# Minibinder mutants against an archaeal THUMP domain-containing protein

The target is a THUMP domain-containing protein from Archaea.

Target sequence: MIRDFNLLATADNYNRSQACSELWMLLRAVGDETPSVDRSPVKGLITARTSLDPQEAIRRLREELHVKRDHFKVLLRVMPIEVRVQTTLEEIKEASRRLASKIPEDEAYRITVEKRRTDLRSMEVIDAVAEGIERRVDLENPDWVLLIQIIGRTTGISVIPPDGLLNVQKERAALPAKGQ

Starting binder sequence: SIKLKSKHPRFGDLVQEIFFKYEDEYDTSDLSDDEDGYDIFEIDVPDKVRDEVIQLIKDFGVKAFMWNDGKPVKVN

Folding the sequences together gives this model.
Amino acid sequence: MIRDFNLLATADNYNRSQACSELWMLLRAVGDETPSVDRSPVKGLITARTSLDPQEAIRRLREELHVKRDHFKVLLRVMPIEVRVQTTLEEIKEASRRLASKIPEDEAYRITVEKRRTDLRSMEVIDAVAEGIERRVDLENPDWVLLIQIIGRTTGISVIPPDGLLNVQKERAALPAKGQ
Amino acid sequence: SIKLKSKHPRFGDLVQEIFFKYEDEYDTSDLSDDEDGYDIFEIDVPDKVRDEVIQLIKDFGVKAFMWNDGKPVKVN
């Protein structure tokens, strides 16, 4: 597992090694000369460290998907991670509060929590994070997503636009007729 | 919400299909395992999609259990 990851990606569990190679090649194709990519202890989850800004990496990967869709064979989602903290309510709340300062005061957000290998309850995480953030919540039409990715003792957090993660399957389905 | 368990090697594929189909309809998900080696997946999608997920499981061909009234019930 890459401990200082700034990207998380998902793939089918039996495709994890292929997904690591695929993400590595894609990151190089979009301008990261020396990416680090490794499996995590969690089934279907891989970690990466890119020298690119992680949100810029997502934008470039999206562009690559649009023009070279056949280069994406096993990756399913790619998520940018701005900060990593220890998996505690206090650290998640504080890091989320700091990241949420980028949200304009007149804009709304929503929280998503994906957790693996933790006893933290999702509603406790959501309640703690929301308590620390003075912005409007809008579950249906947010301007921002506060993305919380819990992986055992480590939690990755980002505040991103609603389209700030790459969903390969969904975005491929929205492209013009596939060249298959 | 929906809670599933399975030992099938393609359960991870099913989980990703659920994420794809219902991406805008959940806030939380949890992926874990139990002491018997089952993979356990929970996602807070609305209960109204339950029958669609059952059909997706059947179409996917994965042997799985879904929690109904606090008990895992075989889908296939």

All structures and changes in binding described here are a model's predictions, not laboratory measurements.

## 1. D30W

The starting binder serves as the template, the best design so far, from which each mutant is made. What does D30W do in its second strand?

Result: The mutant is less likely to bind, by the model, and is set aside. A bulky aromatic ring replaces a small acidic side chain, but neither version is placed reliably on the target, so contacts cannot explain the loss.

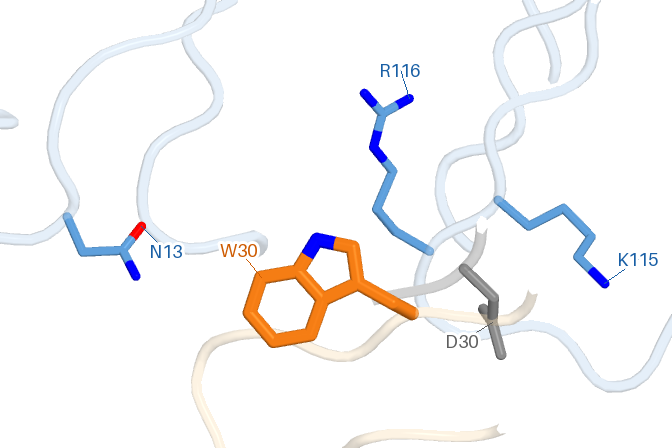
D30W, with the old side chain in gray, the new one in orange and target residues N13, K115 and R116 in blue. The close-ups each come from a single predicted structure, whose polar contacts are dashed; the description keeps to bonds found in a majority of the models.

## 2. D24N

What happens when D24N removes a negative charge from a binder loop?

Result: The predicted chance of binding stays about the same, so the template keeps D24. The mutant does settle into a defined position, with a backbone hydrogen bond between N24 and target R110, but this brings no clear advantage.

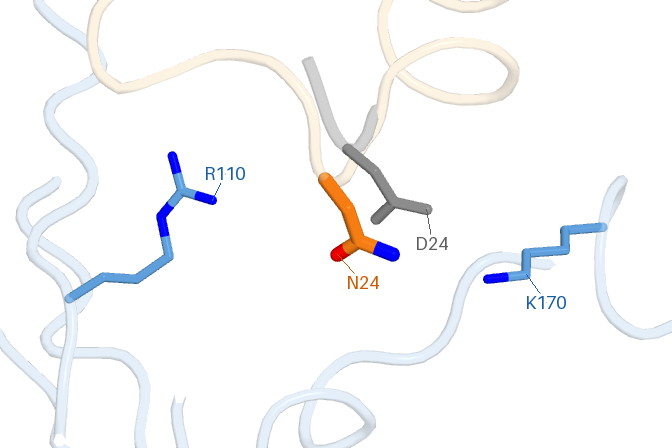
D24N beside target residues R110 and K170.

## 3. D30P

How does the binder's second strand respond to D30P?

Result: The model rates binding as less likely, and D30 stays. Proline lacks the backbone NH that strands use for pairing, which may be the cost, although neither version has dependable contacts to confirm it.

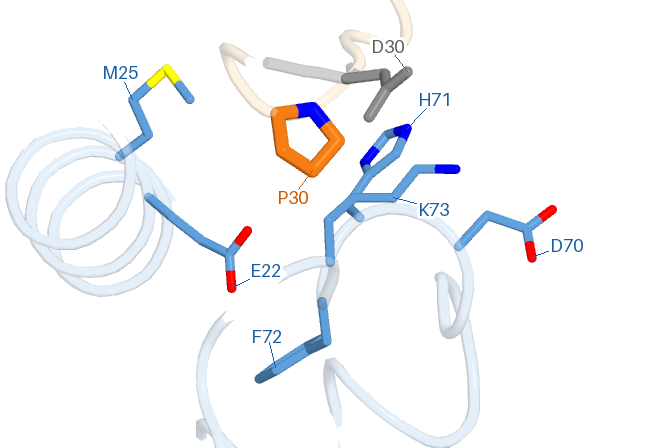
D30P, with the old binder laid onto the new pose, near target residues including E22, M25, H71 and F72.

## 4. E23T

Does E23T, which puts a short, neutral side chain in a binder loop, make a difference?

Result: By the model, binding is about as likely as before, and the replacement is not kept. The binder's placement is uncertain with either residue, so this says little about what glutamate could offer in a well-formed interface.

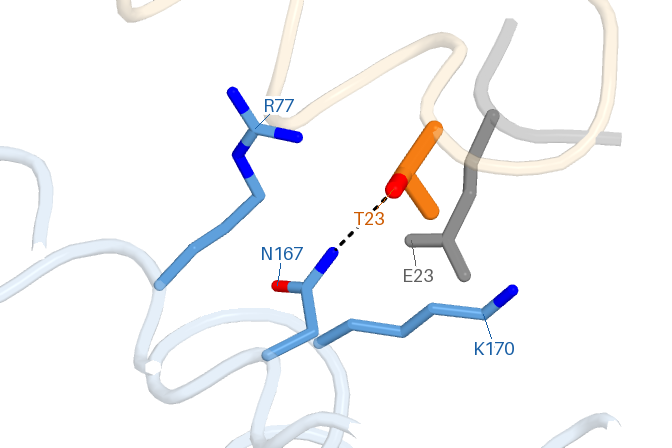
E23T with target residues R77, N167 and K170.

## 5. D24R

What if D24R turns the loop's aspartate into a positive residue?

Result: The mutant is about as likely to bind as the template, by the model, and D24 remains. Neither version docks convincingly. Reversing this charge, like removing it, has little apparent effect.

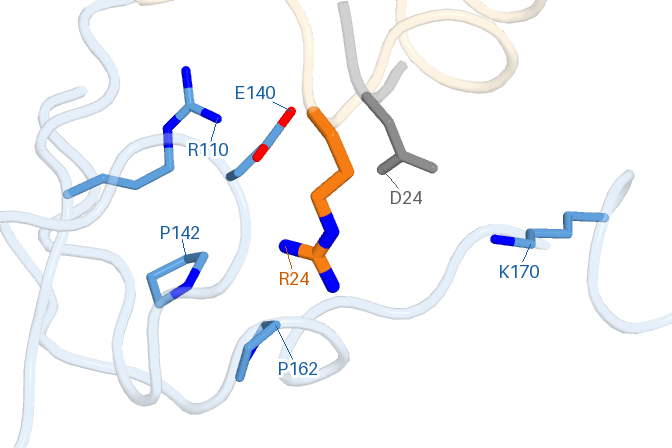
D24R among target residues including R110, E140 and K170.

## 6. G12Q

What does G12Q do in the binder's first helix?

Result: The modelled likelihood of binding hardly moves, and G12 is retained. Glutamine generally suits a helix better than glycine, and the mutant takes up a defined position, but Q12 makes no consistent contact with the target.

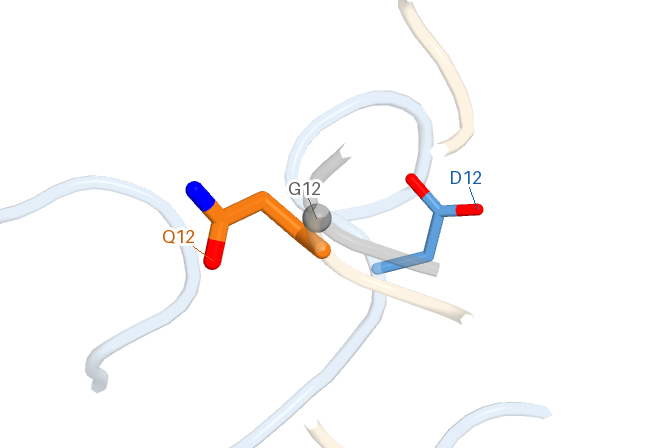
G12Q near target residue D12.

## 7. F19N

In the same helix, F19N trades an aromatic ring for a small amide. How does it fare?

Result: Binding becomes less likely in the prediction, so F19 stays. The lost hydrophobic surface may matter to the fold or to the interface, but both complexes are too uncertain to tell.

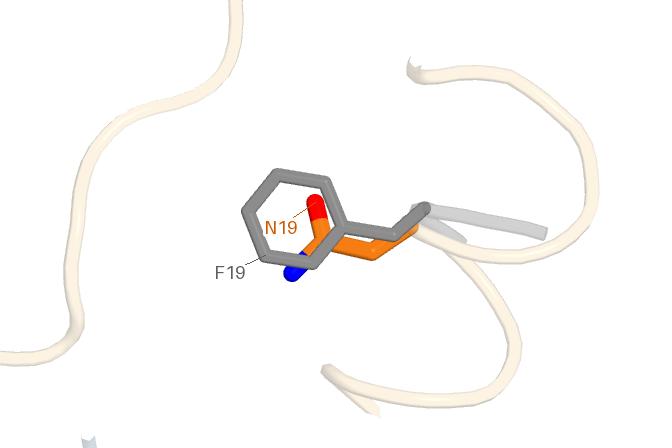
F19N, with the old binder laid onto the new pose and no target residue close enough to be drawn.

## 8. S29V

What follows from S29V, which places a branched, nonpolar side chain in the binder's second strand?

Result: The model finds this mutant less likely to bind, and it is dropped. Valine usually suits strands, so strand preference does not account for the loss, and there are no trustworthy contacts to explain it.

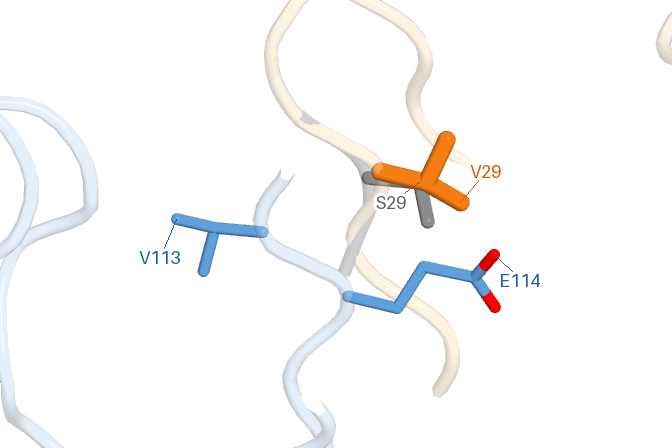
S29V alongside target residues V113 and E114.

## 9. Q16M

Q16M gives the binder's first helix a nonpolar side chain about as long as the old one. What is the effect?

Result: The computed chance of binding falls, and the template is unchanged. Losing the polar amide may be responsible, though with neither binder firmly placed this is only an inference.

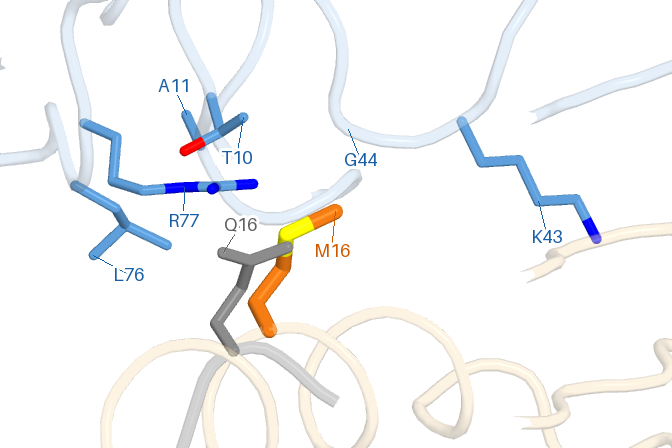
Q16M among target residues including K43, L76 and R77.

## 10. P46L

What happens when P46L changes a proline in a binder loop to leucine?

Result: The mutant is more likely to bind, by the model, and becomes the template. The previously unsettled binder now has a defined position, with L46 resting against target E140. Leucine's longer side chain may supply useful packing, and removing proline may also free the loop to adjust.

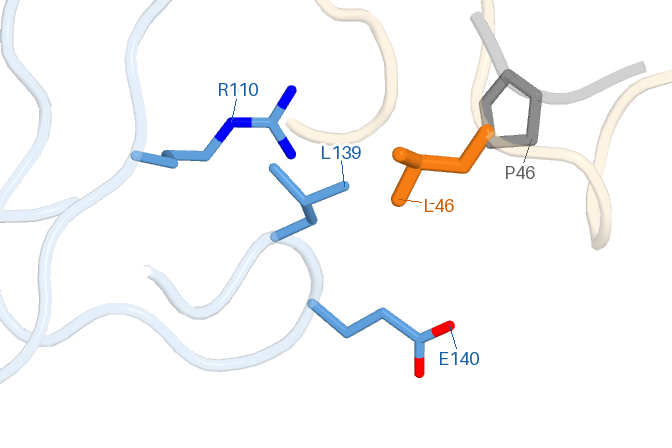
P46L, with the old binder laid onto the new pose, beside target residues R110, L139 and E140.

## 11. P9V

How does P9V, in another binder loop, compare with the template carrying L46?

Result: Binding is far less likely according to the model, and P9 is kept. P9 only grazes target Y14, yet with valine the binder loses its defined position. So light a contact hardly explains the drop; proline's rigid ring may instead hold this loop in shape.

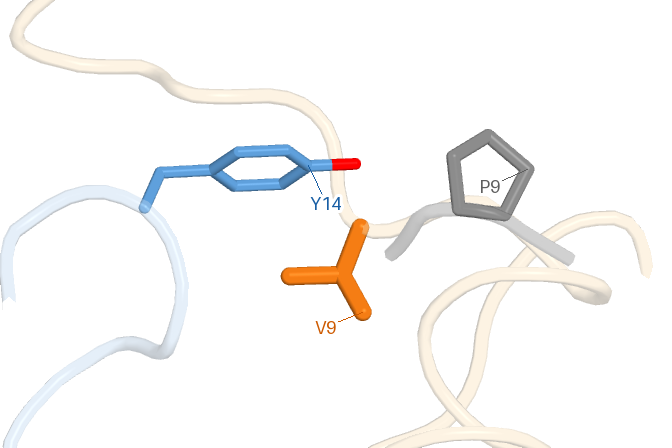
P9V laid onto the template's pose, near target residue Y14.

## 12. Q16N

Q16N keeps the amide in the binder's first helix but shortens the side chain by one carbon. What does that do?

Result: The model judges the mutant far more likely to bind, and N16 joins L46 in the template. Both Q16 and N16 lie against target L76, while elsewhere binder D39 loses its salt bridge to target K43, so the contacts do not explain the gain. Since methionine fares worse than glutamine in the starting binder, a short polar side chain may fit this spot best.

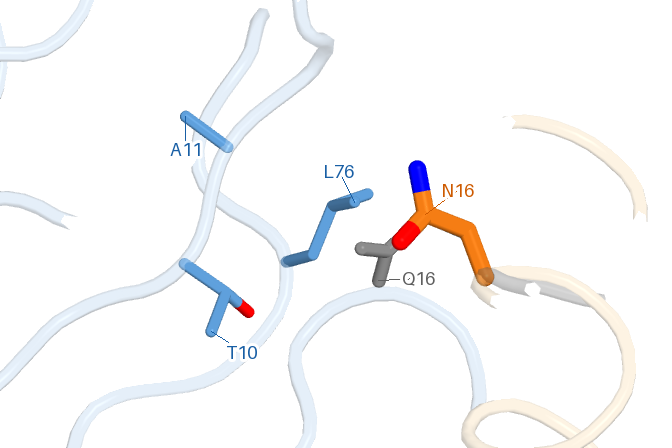
Q16N with target residues T10, A11 and L76.

## 13. L31P

What is the effect of L31P in the binder's second strand?

Result: The predicted likelihood of binding drops sharply, and L31 stays. In the template, the backbone of L31 hydrogen-bonds to that of target K115, whereas the mutant cannot be placed reliably. Proline restricts the backbone and removes its NH, which probably disrupts this pairing.

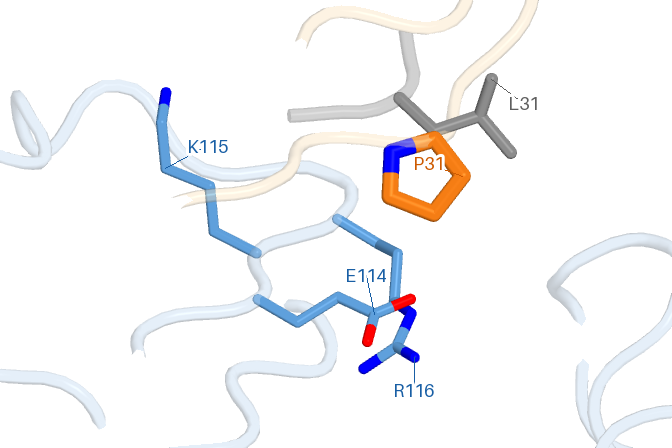
L31P beside target residues E114, K115 and R116.

## 14. D24Y

What does D24Y do by bringing an aromatic ring into the binder loop?

Result: The model sees essentially no change in the chance of binding, so D24 remains. Its salt bridge to target K170 gives way to Y24 contacts with target P162, L165 and K170, along with a backbone hydrogen bond to target R110. Binder D39 also regains its salt bridge to target K43. Gains and losses may cancel, or this side chain may matter little, as the asparagine and arginine mutants also suggest.

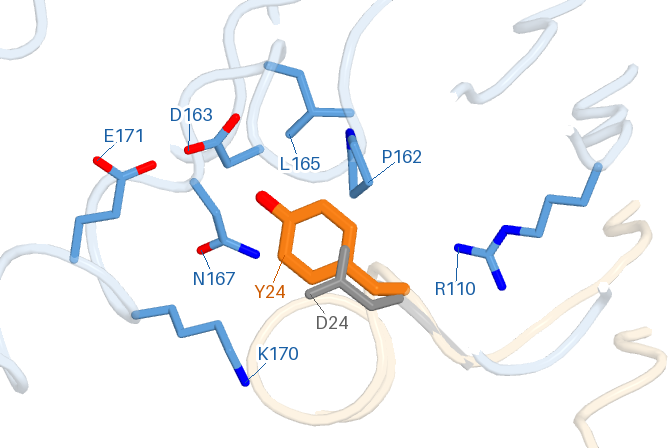
D24Y among target residues including R110, P162, L165 and K170.

## 15. L46S

How does the binder fare when L46S makes that loop residue small and polar?

Result: It is far less likely to bind, by the model, and L46 is retained. In the template, leucine nestles against target L139 and E140; with serine, the placement becomes uncertain. That leucine beats both proline and serine suggests that its nonpolar bulk matters, beyond any loosening of the loop.

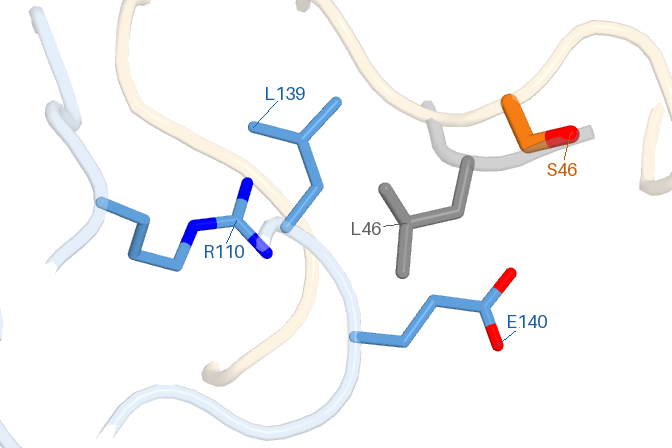
L46S laid onto the template's pose, with target residues R110, L139 and E140.

## 16. S29H

What happens when S29H puts an imidazole ring in the binder's second strand?

Result: Modelled binding becomes much less likely, and S29 stays. The serine's backbone hydrogen-bonds to the backbone of target V113 and K115, while the mutant finds no settled position. Valine and histidine are both bulkier than serine and both do worse, so the paired strands may leave little room here.

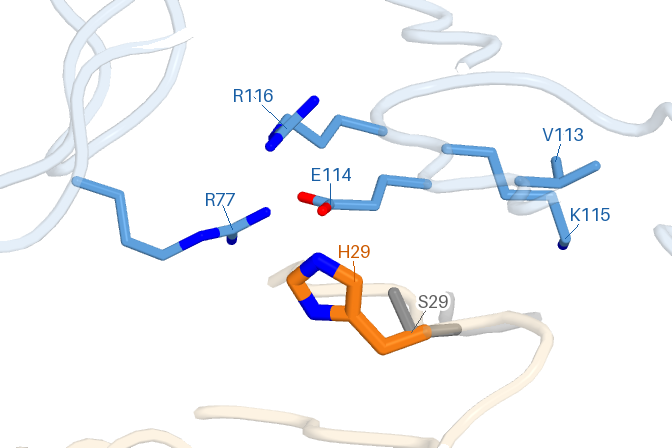
S29H with target residues including R77, V113, E114 and K115.

## 17. D27L

In the same strand, D27L exchanges an acidic side chain for a nonpolar one. What follows?

Result: The mutant is far more likely to bind, by the model, and L27 is carried forward. D27 forms a salt bridge with target R110, whereas L27 lies against both R110 and target L139 and keeps the backbone pairing with target V113. Covering leucine and the hydrocarbon stem of arginine may be worth more than a charge pair that competes with water.

Other shifts accompany the replacement. Binder D39 recovers its salt bridge to target K43, binder Y26 loses a backbone hydrogen bond to target R110, and binder T28 loses contact with target V113 and I126.

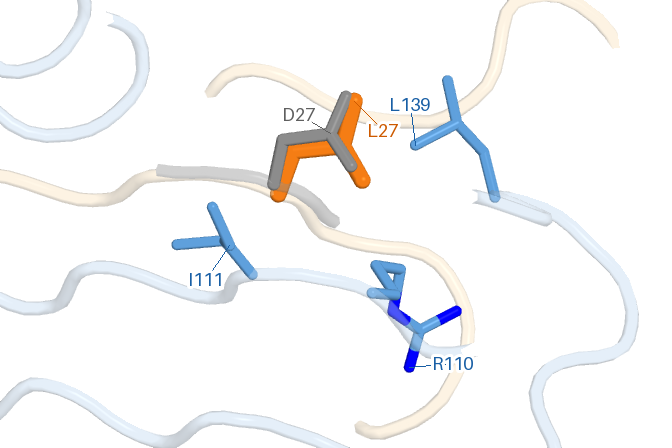
D27L beside target residues R110, I111 and L139.

## The best design and what the target favors

The best design combines P46L, Q16N and D27L. The model places it confidently and rates it far more likely to bind than the starting binder.

Final binder sequence: SIKLKSKHPRFGDLVNEIFFKYEDEYLTSDLSDDEDGYDIFEIDVLDKVRDEVIQLIKDFGVKAFMWNDGKPVKVN

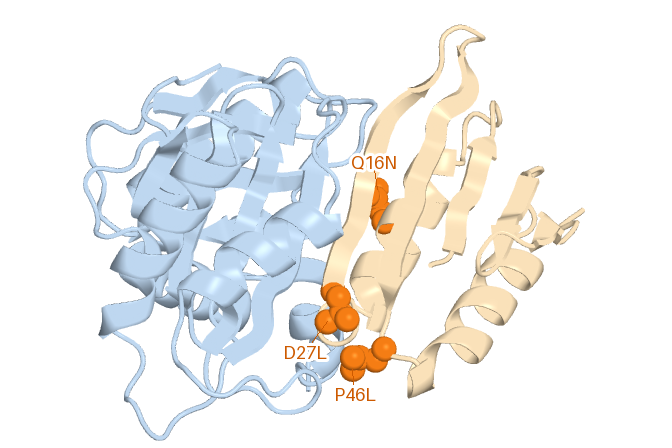
The final complex, with the target in pale blue, the binder in pale orange and the side chains that differ from the start as orange spheres.

The predictions favor a binder strand whose positions 27, 29 and 31 pair, backbone to backbone, with target V113 and K115. Along it they prefer a small serine at 29 and aspartate at 30, which forms a salt bridge with target K115. They also favor leucines at binder positions 27 and 46, both against target L139, and a short amide at 16, against target L76.

Target R77 and its neighbours take both aromatic and polar partners. Binder F19 rests against target R77 and E114, binder Y26 hydrogen-bonds to both, and binder E23 forms a salt bridge with R77. Of these, only F19 has a mutant supporting its value. Binder position 24 tolerates varied chemistry, and the D39 salt bridge comes and goes without tracking the outcome.

The predictions disfavor proline at binder positions 30 and 31, tryptophan at 30, bulkier residues at 29, methionine at 16, and small polar side chains at 19 or 46. They also favor keeping binder P9, despite its slight contact with the target.